Minibinder mutants against a DUF167 domain-containing protein

The target was a DUF167 domain-containing protein from unclassified Elusimicrobiota.

Target sequence: MPERLVRLKVHPGSSSDRLERRGPDHYEAWVRAPALQGRANEAVLRLLRRDEAFAGKRLRLIKGALSPSKIVSVL

Starting binder sequence: SEEEDRELEAADGPDHPAIRMYRRGVRTRAVSARNRRRVQRAARRVVASGGSDEADDELTEAFYEALKEYRRVRARRRRAQ

Every structure and effect on binding described here was predicted by computation, so each is a plausible estimate and none is a measurement.

The first mutant changed the binder's T to D at position 60 and R to K at position 71, and ranked far worse than the starting design. In helix 4, T60 had hydrogen bonded to target K63 and S69 and rested against target I71, while R71 had bonded to the backbone of target E3. The mutant could not be placed reliably on the target. A charge beside the target's isoleucine may have been costly, but neither mutation was tested alone.

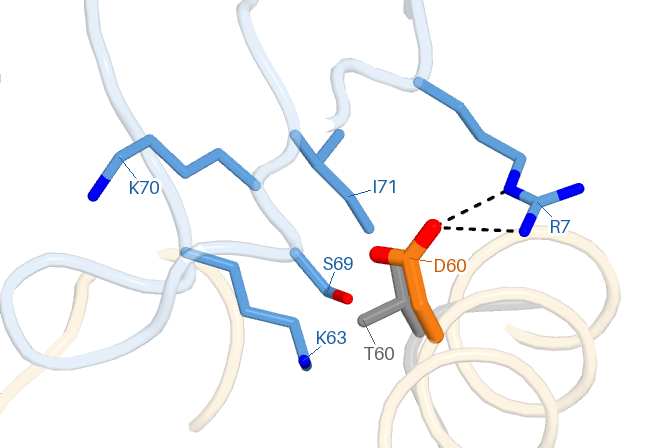
T to D at position 60, with the old side chain gray, the new one orange, and target residues including K63, S69 and I71 blue. Here and below, any dashes link polar atoms that lie close in one sampled model; some don't hold up in repeat predictions, and the text doesn't count them.

Changing H to R at position 16 and D to P at position 56 gave a poorer predicted binder. Loop residue 16 lost its hydrogen bond to the backbone of target I62, and residue 56 in helix 4 lost its salt bridge to target K63 and hydrogen bond to target S67, which proline cannot supply. New contacts from binder D15 apparently did not compensate.

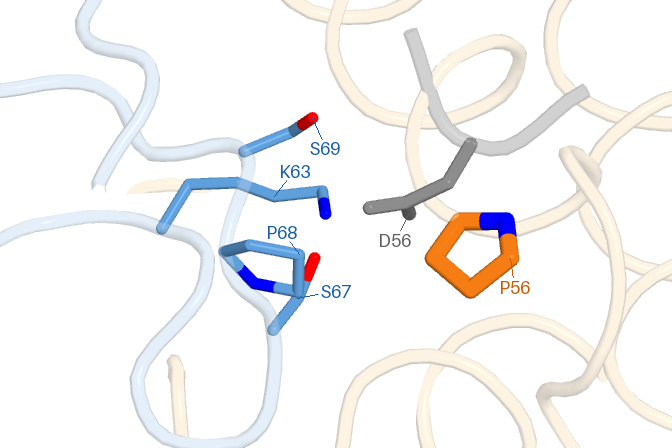
D to P at position 56, near target K63, S67 and S69.

With Y to F at position 64 and R to Y at position 71, the binder ranked better and became the working design. F64 gave up the tyrosine's hydrogen bond to target D25 but lay against a broader patch, target L5, V6, R7, D25, H26 and I71. Binder Y71 stayed on target E3 and L5. Losing the hydroxyl may have let the ring at 64 settle more fully, although either mutation could have contributed.

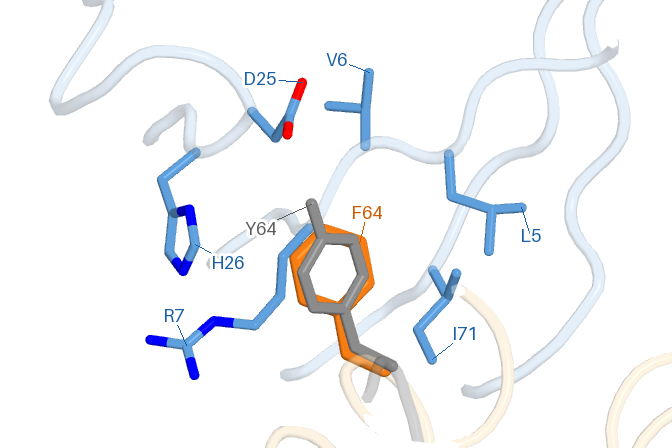
Y to F at position 64, with target L5, V6, R7, D25, H26 and I71.

The next mutant, F to D at both positions 63 and 64, was a far poorer predicted binder. These helix 4 rings had covered target K63 and the patch around target L5, respectively, and no dependable complex emerged without them. Short, charged side chains probably could not replace that nonpolar surface.

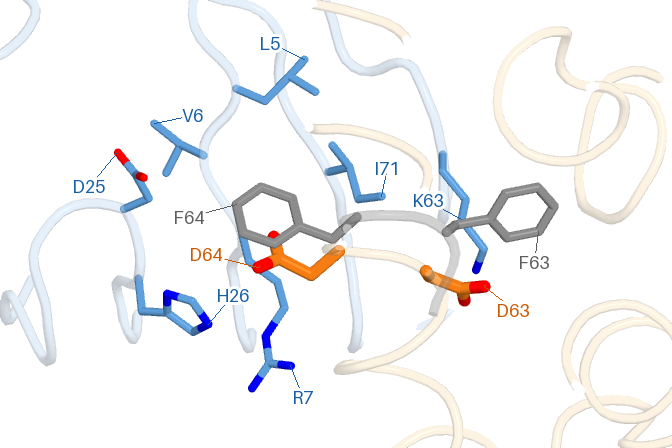
F to D at positions 63 and 64, laid onto the earlier design's pose near target L5, R7, K63 and I71.

Substituting D to P at both positions 12 and 57 made the design rank far worse. The salt bridges from binder D12 to target K63 and from binder D57 to target K9 disappeared, and the binder shifted on the target. Both positions were helical, so proline may have distorted the backbone as well as removing charge.

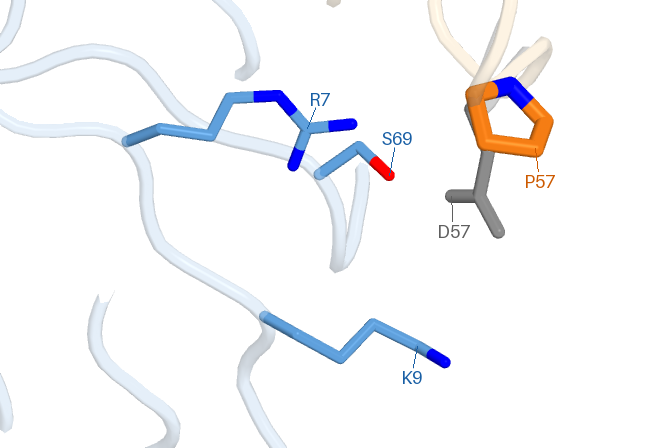
D to P at position 57, with target R7, K9 and S69.

L to A at position 59 together with E to Q at position 61 also ranked far worse. Binder residue 61 traded a salt bridge with target R7 for a hydrogen bond, and binder A18 lost its hold on target I62 and K63. Residue 59 made no consistent target contact in either form, so the leucine may have supported the binder's own fold.

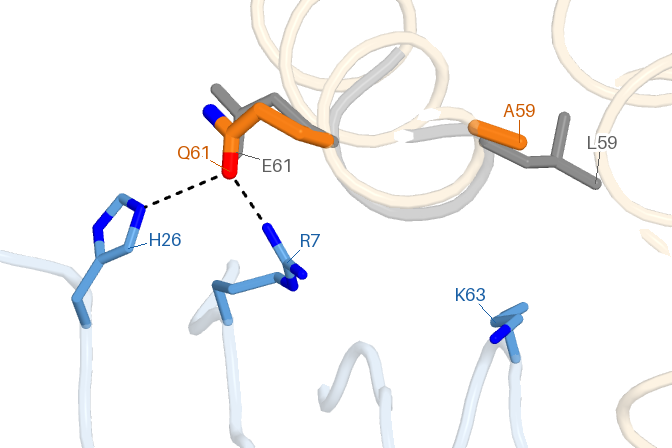
E to Q at position 61 and L to A at position 59, with target R7, H26 and K63.

A mutant carrying D to M at position 12 and F to M at position 63 was a better predicted binder, and both mutations were kept. In helix 1, M12 still lay against target K63, though without the salt bridge. Binder residue 63 moved from target K63 to target I71, and binder P14 gained contact with target L66. Flexible methionines may have fitted these aliphatic surfaces well, but their separate effects were unknown.

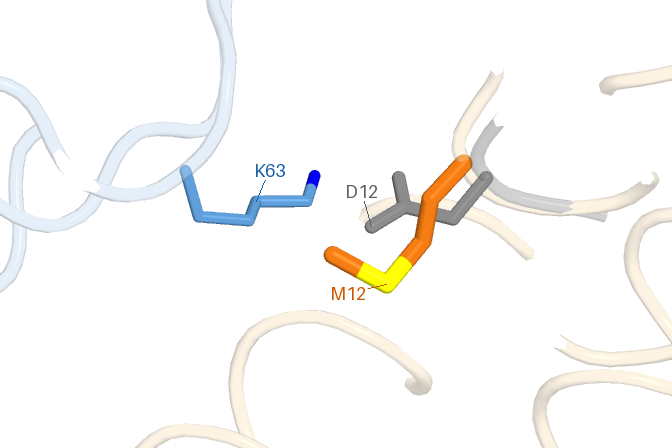
D to M at position 12, beside target K63.

On its own, Y to L at position 71 ranked better and entered the working design. The tyrosine had by then been resting on target E3, R4 and L5. Leucine retained the E3 and L5 contacts, and binder L67, a turn away, also came against target L5. A compact hydrophobic residue plausibly let this end of helix 4 fit more closely.

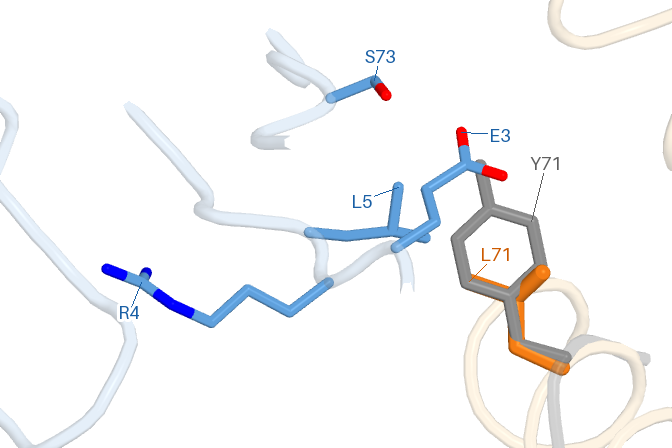
Y to L at position 71, with target E3, R4 and L5.

The single mutation A to E at position 18 produced a far poorer predicted binder. In helix 2, A18 had formed a backbone-to-backbone hydrogen bond with target I62. Glutamate still touched target I62 and K63, but that bond was gone. A larger, charged side chain probably prevented the close approach of the backbones, despite the lysine nearby.

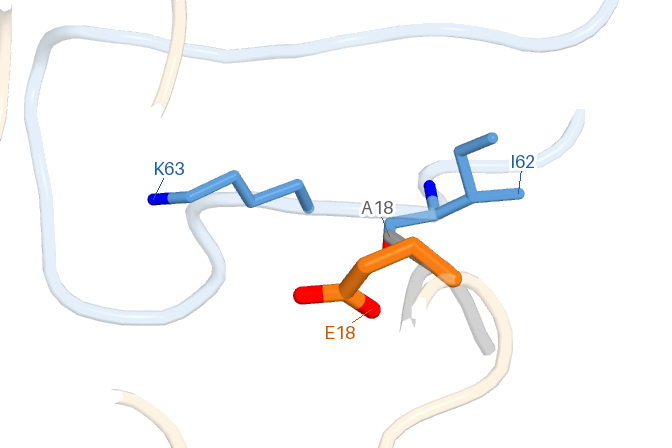
A to E at position 18, beside target I62 and K63.

After F to R at position 64, the design ranked far worse. The phenylalanine had spanned target L5, V6, R7, D25 and I71, whereas the mutant had no trustworthy placement. Arginine presumably suited the hydrophobic part of this patch badly and may have been repelled by target R7.

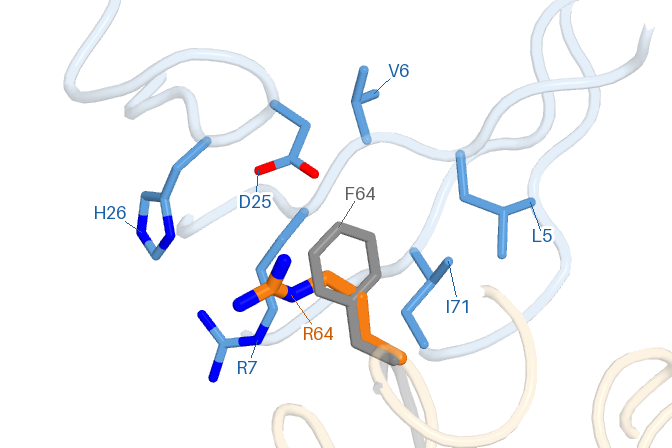
F to R at position 64, laid onto the earlier design's pose near target L5, R7, D25 and I71.

Pairing M to V at position 12 with T to K at position 60 gave a much poorer predicted binder. Valine no longer reached target K63. Binder K60 remained against target S69 and I71 but lacked the threonine's hydrogen bonds to target K63 and S69. A long cation was probably unwelcome between target R7 and K63, though the valine may have shared the blame.

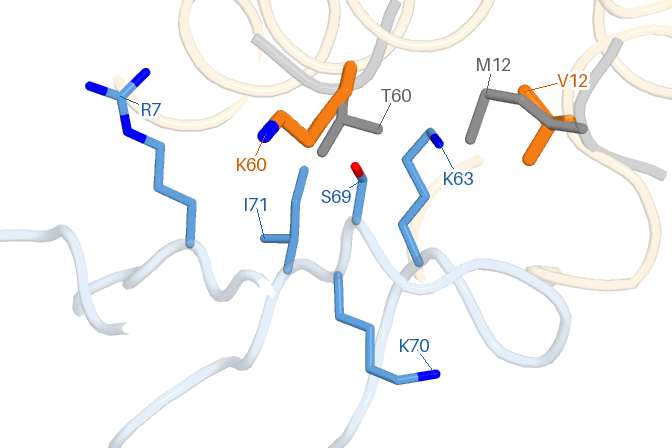
T to K at position 60 and M to V at position 12, with target R7, K63, S69 and I71.

The combination of M to W at position 21 and T to Y at position 60 ranked far worse. Binder M21 in helix 2 had only grazed the target, while binder T60 had been surrounded by target R7, K63, S69 and I71. No reliable arrangement was predicted, so crowding by the larger rings was only a likely explanation.

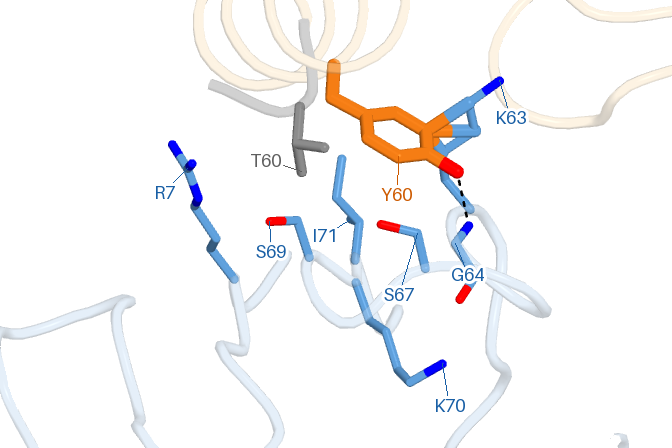
T to Y at position 60, among target R7, K63, S69 and I71.

Introducing Q to R at position 40 and V to R at position 47 left the ranking about the same, and neither was kept. These helix 3 positions had no lasting contact with the target before or after, which probably explained their tolerance.

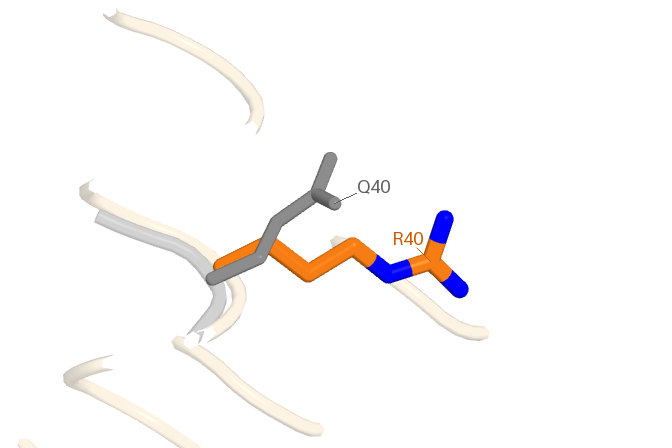
Q to R at position 40, with no target residue close enough to draw.

A to M at position 18 with L to V at position 67 made a poorer predicted binder. M18 preserved the backbone bond to target I62 and also reached target I71, which binder M63 no longer touched. Binder V67 still met target L5. The methionine may have displaced M63, or the shorter valine may have fitted less well.

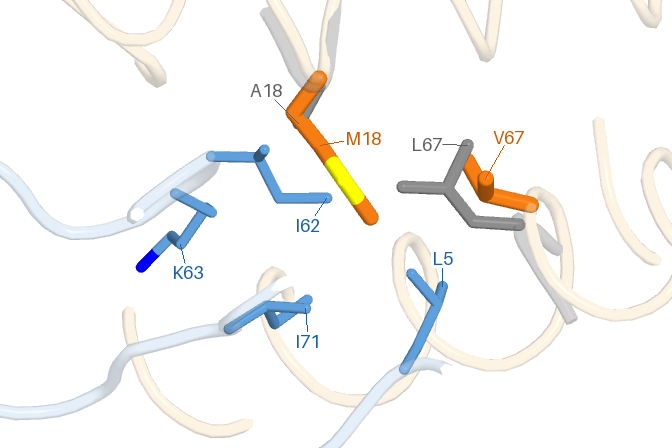
A to M at position 18 and L to V at position 67, with target L5, I62, K63 and I71.

The mutant with A to G at position 18 ranked about level with the working design, which retained alanine. Glycine lost the side-chain contacts with target I62 and K63 but maintained the backbone hydrogen bond, suggesting that this bond mattered more than the methyl group.

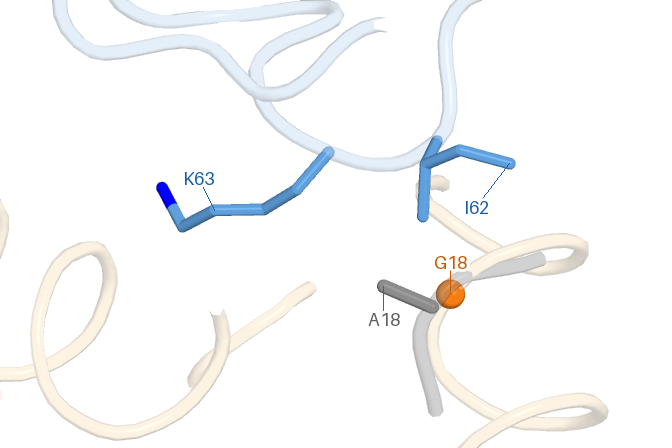
A to G at position 18, beside target I62 and K63.

Combining M to Y at position 12 and F to Y at position 64 ranked worse. Y12 still leaned on target K63. Y64 regained the hydrogen bond to target D25 but lost target V6 and I71, and binder D57 and T60 lost contacts with target R7. As in the earlier exchange at 64, broad packing seemed preferable to the hydroxyl's bond, although both comparisons included a second mutation.

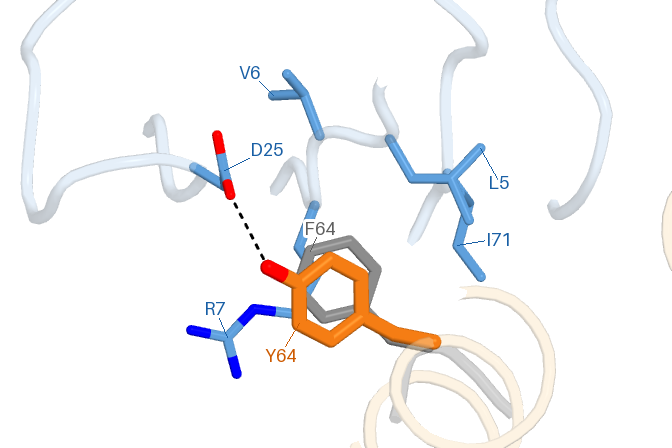
F to Y at position 64, with target L5, V6, R7, D25 and I71.

D to S at position 57 and R to Y at position 74 made little difference to the ranking and were not carried forward. Their salt bridges to target K9 and E3, respectively, were lost, while binder Y70, L71 and Y74 gathered against target M1. The new packing may have offset the losses, or those bridges may have contributed little.

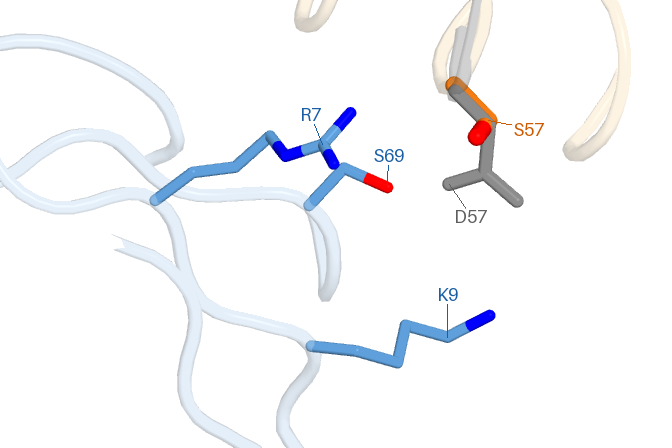
D to S at position 57, with target R7, K9 and S69.

The best design overall carried D to M at position 12, F to M at position 63, Y to F at position 64 and R to L at position 71. It ranked far better than the start, and its interface was predicted with confidence.

Final binder sequence: SEEEDRELEAAMGPDHPAIRMYRRGVRTRAVSARNRRRVQRAARRVVASGGSDEADDELTEAMFEALKEYLRVRARRRRAQ

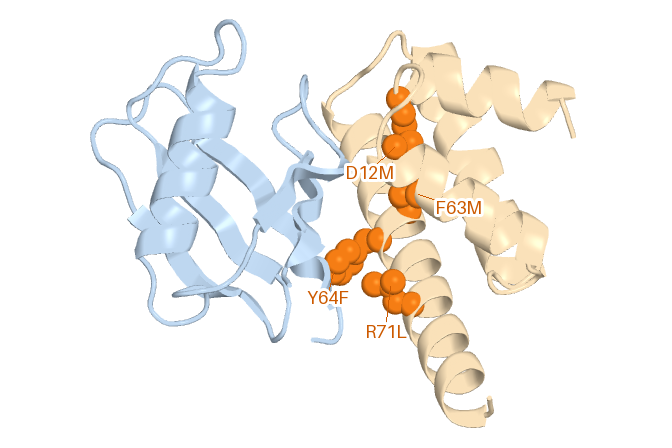
The whole final complex, with the target pale blue, the binder pale orange and side chains that differ from the start as orange spheres.

Overall, the predictions favored a hydrophobic face on helix 4 laid across the target's strands: phenylalanine at 64 on the patch around target L5 and I71, leucines at 67 and 71 on target L5, and methionine at 63 on target I71, accompanied by methionine at 12 in helix 1. Position 60 appeared to need a small hydrogen-bonding residue such as threonine, although it was never varied alone. Position 18 did best with alanine or glycine, its backbone bonded to target I62. Acidic residues at 56, 57 and 61 complemented target K63, K9 and R7, though the one at 57 could be replaced in one pairing.

The predictions most clearly disfavored glutamate at 18 and arginine at 64. Paired mutations also argued against charge or bulk at 60, prolines in the contacting helices, and trimming L59 while neutralizing E61.